# Editing a nanobody against a GYD family protein

A glutamate on one of the target's helices offers a binder both a charged side chain and a backbone open to hydrogen bonding. The target is a GYD family protein from Halodesulfurarchaeum, possibly a single domain of it, and the binder is a 121-residue nanobody. Structures and binding effects here are computed predictions and may be mistaken.

Target: MPTYIRLTNLTADGFAEIEQSASRTEQMKAMAEEMGGEIKDVFLTMGDFDFVTIAEFPNDQMYTQFALRFAEKGVADTETLKAIDEPEYLDLVQNL

Starting nanobody: QVQLVESGGGLVQAGGSLRLSCAASGFTISTYNSHWYRQAPGKEREWVAAILRVGDETHYADSVKGRFTISRDNAKNTVYLQMNSLKPEDTAVYYCNVVRLDDDGRYEKYWGQGTQVTVSA

Folding the sequences together gives this model.
Amino acid sequence: MPTYIRLTNLTADGFAEIEQSASRTEQMKAMAEEMGGEIKDVFLTMGDFDFVTIAEFPNDQMYTQFALRFAEKGVADTETLKAIDEPEYLDLVQNL
Amino acid sequence: QVQLVESGGGLVQAGGSLRLSCAASGFTISTYNSHWYRQAPGKEREWVAAILRVGDETHYADSVKGRFTISRDNAKNTVYLQMNSLKPEDTAVYYCNVVRLDDDGRYEKYWGQGTQVTVSA
Repeated sequence: MPTYIRLTNLTADGFAEIEQSASRTEQMKAMAEEMGGEIKDVFLTMGDFDFVTIAEFPNDQMYTQFALRFAEKGVADTETLKAIDEPEYLDLVQNL
Repeated sequence: QVQLVESGGGLVQAGGSLRLSCAASGFTISTYNSHWYRQAPGKEREWVAAILRVGDETHYADSVKGRFTISRDNAKNTVYLQMNSLKPEDTAVYYCNVVRLDDDGRYEKYWGQGTQVTVSA
């Protein structure tokens, strides 16, 4: 399944209820499962982003529906990177 | 009692067809997103297809697109997977999964026990 890396910053509304962040993370995992996806890892990070999330989804359409529904909650701003794993990356380079 | 039961698996030769059924009791299957997964021995579980509760939208893994069709019969409270042009690599235990997250945050997930599909060369 394709891998997506989510780079997330909380909005002011997200910070105002920071104690709810664990519950919101569990809801994110449930929303992923609704779309056939899985949240593999969640990291609280220091630096330019508050969270980094590693996820797998069946395809871009299922990921996009998840991402839009989560965005409607208004608690986080997210940038998405579609990731190519190392074996596939090396294979692509070898065929140059 | 809440149950989700798959049936319709079996042995079939390559190029053949099977129809899997996933019958729900104790809940209304049309209010859930419904998925088929499969798992071959010694491999990770693989997503196969989905039918969404909203709009009855269907989605397929690339490996089965054009060969498999997911559908739902609300009167029978059952989801189907029509599998055509079967290949030996389709050999797996097939699992039905239903998932719903309500706006209230209620999360419900059910799995069936699986049905074996074996495709011989």

Numbering runs sequentially along each chain, without an antibody scheme. The glutamate is the target's Glu34, flanked by Glu33 and Met35, and a second helical stretch contributes Gln61, Met62, Gln65 and Arg69. All edits are in the binder, each trial building on the best design so far.

## Trial 1: isoleucine in place of His59

Predicted binding is reduced. In CDR2, histidine packs against the target's Gln61 and Met62, whereas isoleucine reaches only Met62. The flat, polar ring probably suits this partly polar surface better.

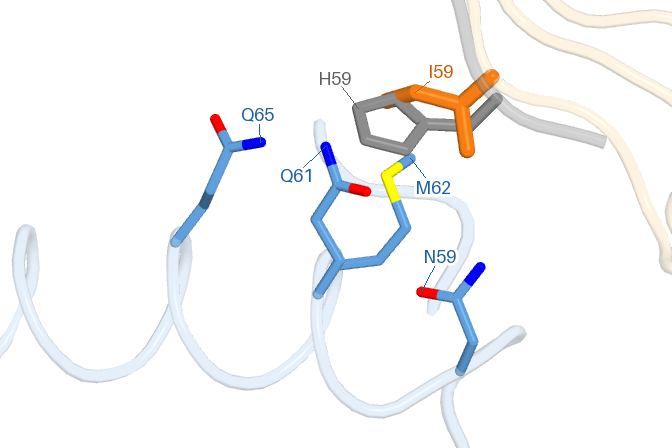
Isoleucine in place of His59 near the target's Gln61 and Met62, with the old side chain gray, the new orange and target residues blue. Dashes in these pictures mark polar contacts in a single prediction; the discussion ignores those that don't recur across predictions.

## Trial 2: leucine in place of Asn33, asparagine in place of His35, leucine in place of Tyr107

Computed binding goes down sharply, and no reliable pose emerges. Asn33 and His35 in CDR1 normally hydrogen-bond to the backbone of the target's Glu34, and Tyr107 in CDR3 to its Glu33. Leucine side chains cannot make such bonds, though no single edit can be blamed.

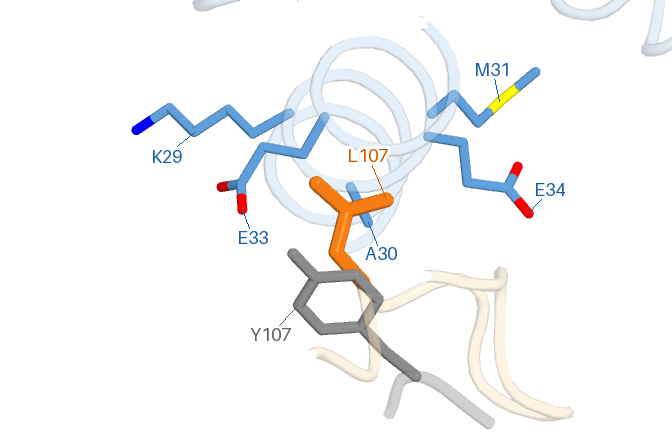
Leucine in place of Tyr107, overlaid on the earlier pose near the target's Ala30 and Glu33.

## Trial 3: aspartate in place of Arg100, proline in place of Leu101, serine in place of Tyr107

This CDR3 variant scores far below the starting design and has no dependable placement. Leu101 ordinarily covers the target's Ala30, Met31 and Glu34 and bonds to Glu34 through its backbone. Proline lacks a backbone NH, serine offers little packing, and aspartate adds negative charge near glutamates; any could contribute.

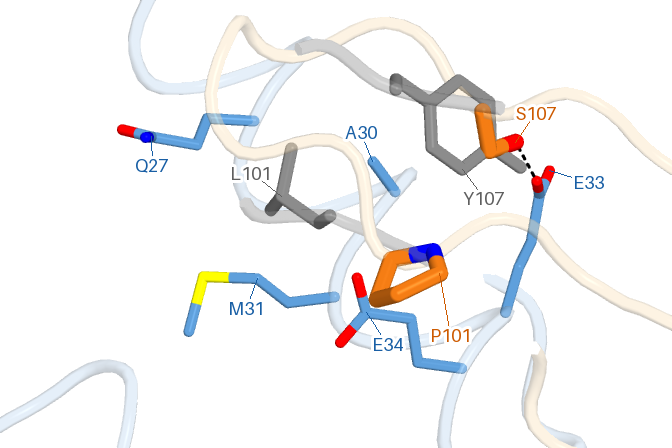
Proline in place of Leu101 and serine in place of Tyr107, beside the target's Ala30, Glu33 and Glu34.

## Trial 4: phenylalanine in place of Tyr107

Predicted affinity increases, and the edit is kept. The ring still rests on the target's Ala30 and now packs against Glu33 instead of hydrogen-bonding to it, while the binder's Val99 slips off Glu33. Nonpolar contact apparently serves better here than an exposed hydrogen bond, which competes with water.

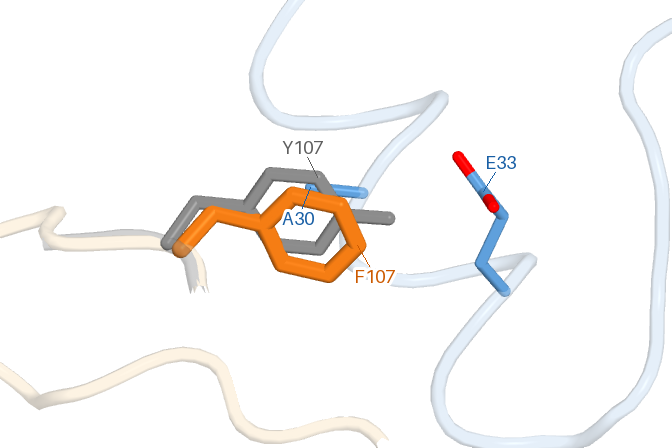
Phenylalanine in place of Tyr107, with the target's Ala30 and Glu33.

## Trial 5: tryptophan in place of Arg53, aspartate in place of Val54, isoleucine in place of Arg100

The result is a much poorer predicted binder, with an uncertain pose. In the best design so far, Arg53 and Val54 in CDR2 make no consistent contact, and Arg100 only grazes the target's Glu34. These contacts do not explain the drop.

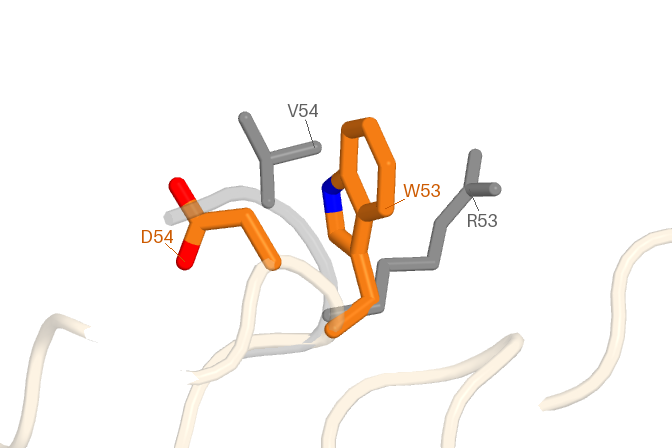
Tryptophan in place of Arg53 and aspartate in place of Val54, overlaid on the earlier pose.

## Trial 6: aspartate in place of Val54

Predicted binding is essentially unchanged, and the edit is not kept. Neither side chain settles against the target, so this edit alone does not account for the previous drop.

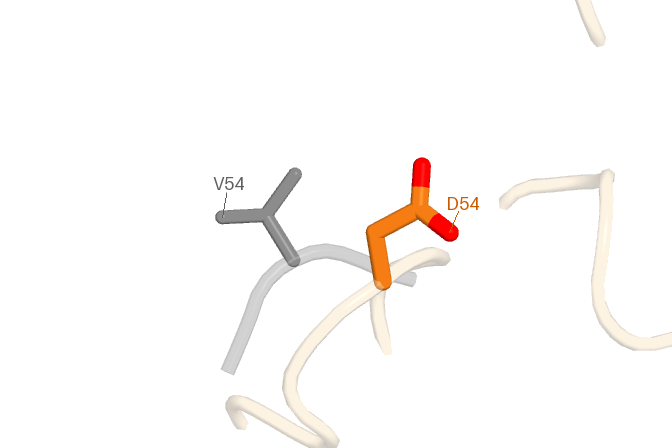
Aspartate in place of Val54, with no target residue close enough to draw.

## Trial 7: tryptophan in place of Arg53, serine in place of Leu101, threonine in place of Asp103

Predicted affinity decreases. Ser101 keeps the backbone bond to the target's Glu34 and adds a side-chain bond, but gives up leucine's packing on Ala30 and Met31. Trp53 finds no stable partner, and Thr103 in CDR3 just brushes the target's Gln27. Their separate effects are unresolved.

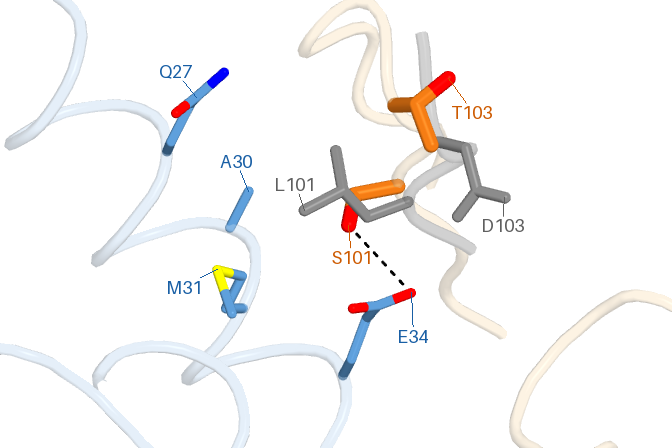
Serine in place of Leu101 and threonine in place of Asp103, near the target's Gln27, Ala30 and Glu34.

## Trial 8: arginine in place of Asn33, methionine in place of Ala50, threonine in place of Gly105

Computed binding falls steeply, leaving no trustworthy pose. All three side chains grow: at the hydrogen bond to the target's Glu34 backbone, beside its Met62, and at a CDR3 position without regular contact. Crowding or loss of that bond is plausible.

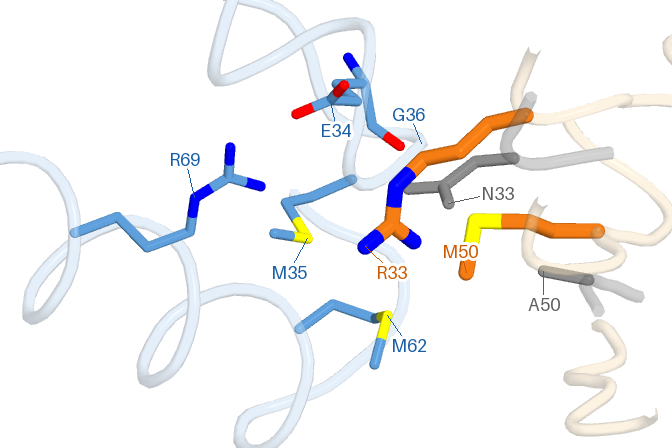
Arginine in place of Asn33 and methionine in place of Ala50, near the target's Glu34, Met35 and Met62.

## Trial 9: aspartate in place of Val54, aspartate in place of Glu57, serine in place of Leu101

This variant scores above the best design so far, and all three edits carry forward. Asp57 in CDR2 preserves a hydrogen bond to the target's Gln65, and the binder's His59 gains one there. Ser101 retains the target's Ala30 and Glu34, Val99 returns to Glu33, and Asp54 stays unengaged. The shorter side chains may allow closer seating, but none earns individual credit.

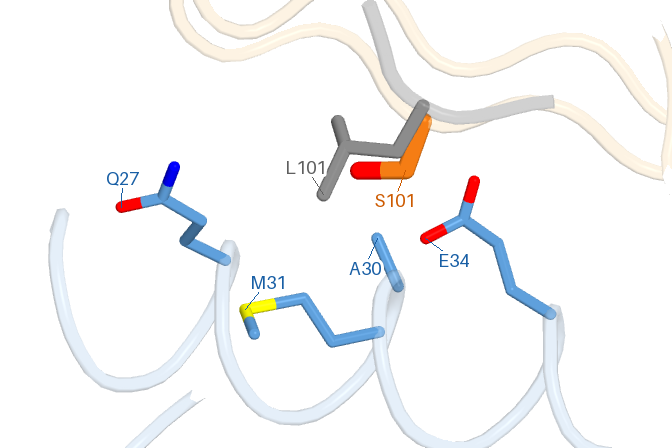
Serine in place of Leu101, beside the target's Ala30, Met31 and Glu34.

## Trial 10: glycine in place of Asp56, threonine in place of Asp103, phenylalanine in place of Asp104

Predicted binding is reduced. Position 56 in CDR2 remains out of steady contact, while Thr103 and Phe104 in CDR3 only skim the target's Gln27. Asp103's faint contact with the target's Lys73 disappears, as does Asp57's bond to Gln65, with little gained in exchange.

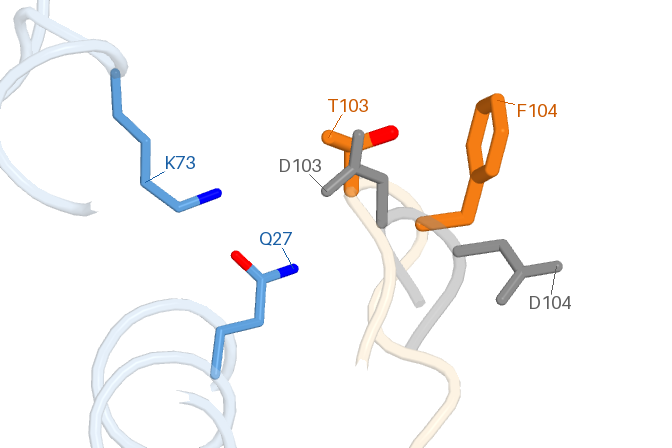
Threonine in place of Asp103 and phenylalanine in place of Asp104, near the target's Gln27 and Lys73.

## Trial 11: phenylalanine in place of Asp104

Computed binding goes down. Neither residue holds a lasting contact, yet the binder's His35 loses the target's Met35, and Asp57 again loses Gln65. The effect seems indirect, perhaps through a shift in pose.

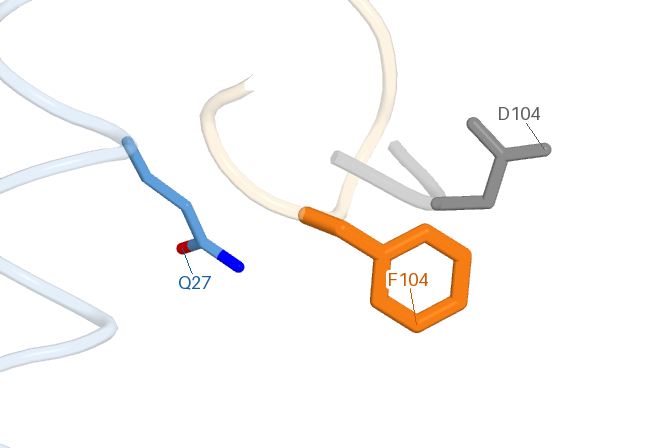
Phenylalanine in place of Asp104 near the target's Gln27, with the old binder overlaid on the new pose.

## Trial 12: lysine in place of Asn33

Predicted affinity decreases greatly. Lysine forms a salt bridge with the target's Glu34 and packs on Met35, but forfeits the backbone hydrogen bond and approaches the positive Arg69. The binder's Arg53 also loses its salt bridge to Glu34, and Ser101 its packing. A short, neutral hydrogen-bonding group seems to fit better than a long, charged one.

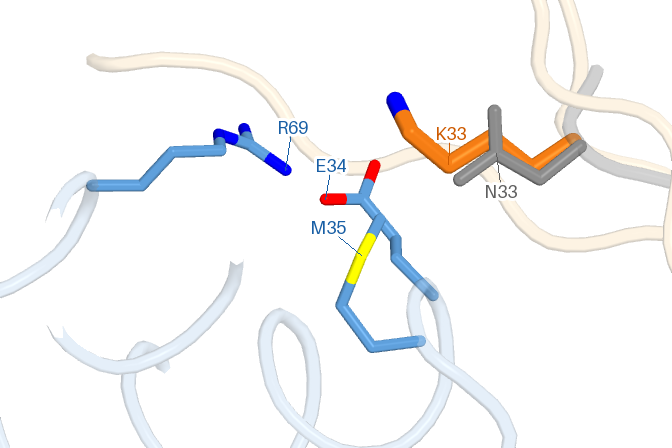
Lysine in place of Asn33, among the target's Glu34, Met35 and Arg69.

## Trial 13: asparagine in place of Leu52

The variant is a far poorer predicted binder. Leucine in CDR2 lies against the target's Met35, while the similarly sized asparagine makes no sustained contact. This methionine appears to need a hydrophobic partner.

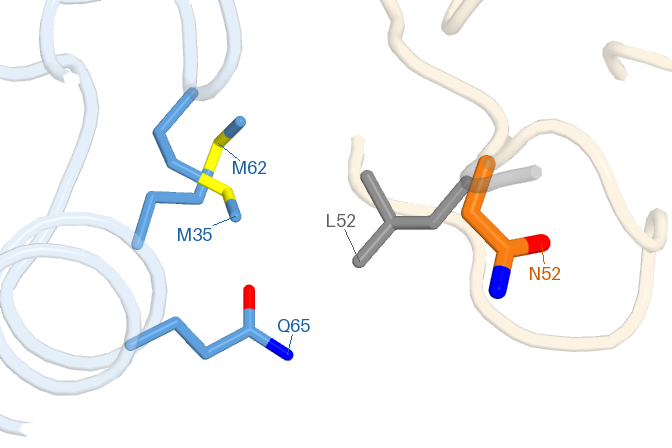
Asparagine in place of Leu52, near the target's Met35, Met62 and Gln65.

## Trial 14: methionine in place of Phe107

Computed binding stays about level, and phenylalanine remains. Both side chains cover the target's Ala30 and Glu33, suggesting that nonpolar surface matters more here than aromaticity.

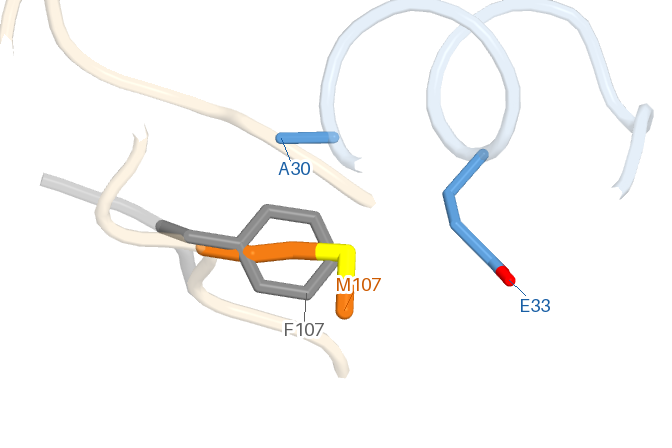
Methionine in place of Phe107, against the target's Ala30 and Glu33.

## Trial 15: tryptophan in place of Arg53, leucine in place of Asp57, isoleucine in place of Arg100

Predicted binding is improved, and all three edits are kept. Removing Arg53 sacrifices a salt bridge to the target's Glu34 but ends a like-charge approach to Arg69, which now pairs with the binder's Asp54. Trp53 and Leu57 touch the target only lightly, and Ile100 has no steady contact.

The binder's Ala50 and Leu52 gain packing on the target's Met62 and Gln65, respectively, although His59 loses its hydrogen bond and Ser101 its backbone bond and Ala30 contact. Better charge pairing may explain the gain. Trp53, Asp54 and Ile100 also occur together in trial 5, so their value evidently depends on the surrounding sequence.

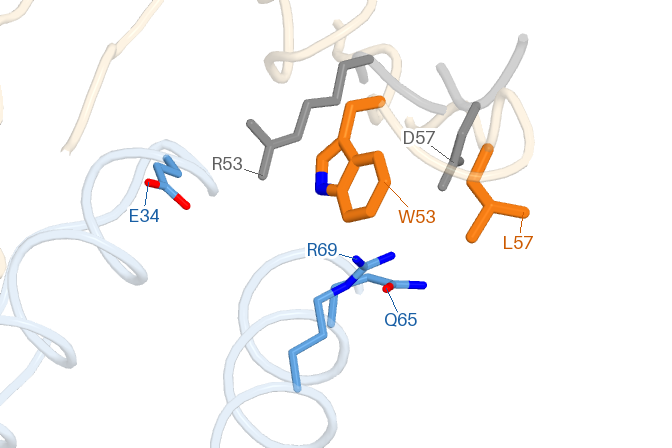
Tryptophan in place of Arg53 and leucine in place of Asp57, near the target's Glu34, Gln65 and Arg69.

## Trial 16: asparagine in place of Trp53, aspartate in place of Ser101, leucine in place of Phe107

This variant scores far below the best design so far. Asp101 loses serine's hydrogen bond to the target's Glu34, plausibly through charge repulsion, and Asp103's backbone releases the target's Gln27. Asn53 gives up a light touch on Arg69, while Leu107 preserves the packing. The edits share the result.

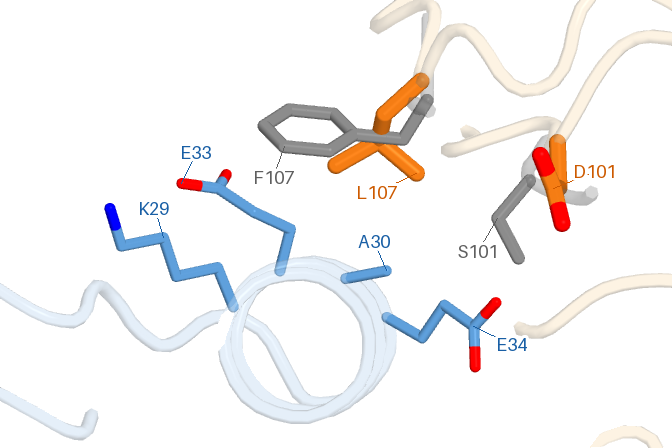
Leucine in place of Phe107 and aspartate in place of Ser101, by the target's Ala30, Glu33 and Glu34.

## Trial 17: asparagine in place of Asp54, phenylalanine in place of His59, threonine in place of Val99

Predicted affinity decreases sharply, and the placement becomes unreliable. The edits remove the charge paired with the target's Arg69, alter the ring on its Met62, and put a hydroxyl where valine in CDR3 packs on Glu33 and Glu34. Which matters most is unknown.

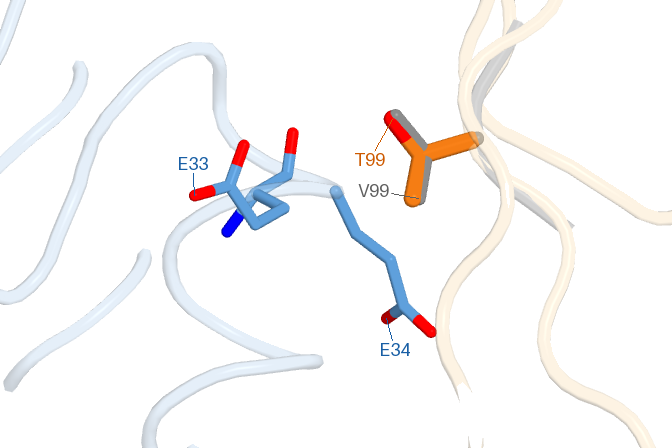
Threonine in place of Val99, overlaid on the earlier pose beside the target's Glu33 and Glu34.

## Trial 18: phenylalanine in place of Leu57, asparagine in place of Asp104, methionine in place of Phe107

Computed binding goes down heavily, with no convincing pose. Leu57 only grazes the target's Gln65 and Arg69, Asp104 only its Glu26 and Gln27, and Met107 alone is tolerated in trial 14. The contacts leave the loss unexplained.

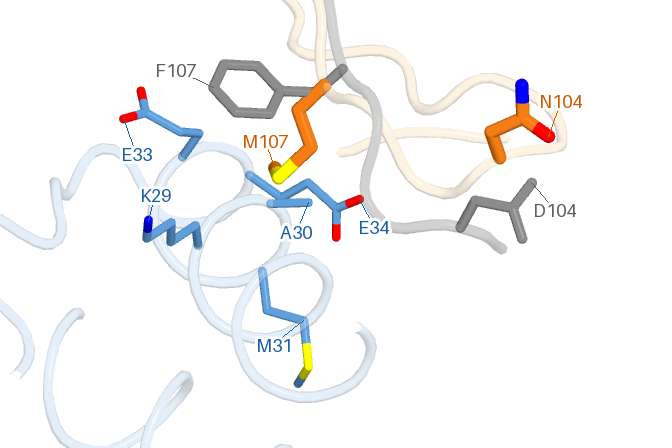
Methionine in place of Phe107 and asparagine in place of Asp104, overlaid on the earlier pose near the target's Ala30 and Glu33.

## What this target wants from a binder

The overall best comes from trial 15 and carries Trp53, Asp54, Leu57, Ile100, Ser101 and Phe107. It scores far above the starting design, with a confidently modelled interface.

Final nanobody: QVQLVESGGGLVQAGGSLRLSCAASGFTISTYNSHWYRQAPGKEREWVAAILWDGDLTHYADSVKGRFTISRDNAKNTVYLQMNSLKPEDTAVYYCNVVISDDDGRFEKYWGQGTQVTVSA

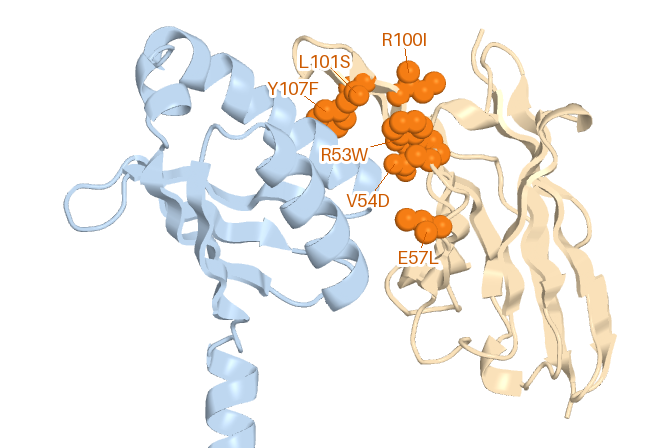
The final complex, with the target pale blue, the binder pale orange and side chains that differ from the start as orange spheres.

The predictions favor neutral hydrogen-bonding groups around the target's Glu34: the binder's Asn33 and His35 at its backbone, and Ser101 at its side chain. They favor hydrophobic cover from Leu52 on the target's Met35, Val99 on Glu33 and Glu34, and phenylalanine or methionine at binder position 107 on Ala30 and Glu33.

The target's Met62 is enclosed by the binder's Trp47, Ala50 and His59, with histidine preferred to isoleucine. Opposite charges complete the modelled interface, binder Asp54 meeting target Arg69 and binder Lys109 meeting target Glu33, although no trial isolates the worth of either pair.

The predictions argue against lysine at binder position 33, polar asparagine at 52 and phenylalanine at 104. More tentatively, they discourage positive charge beside the target's Arg69 and negative charge beside its Glu34.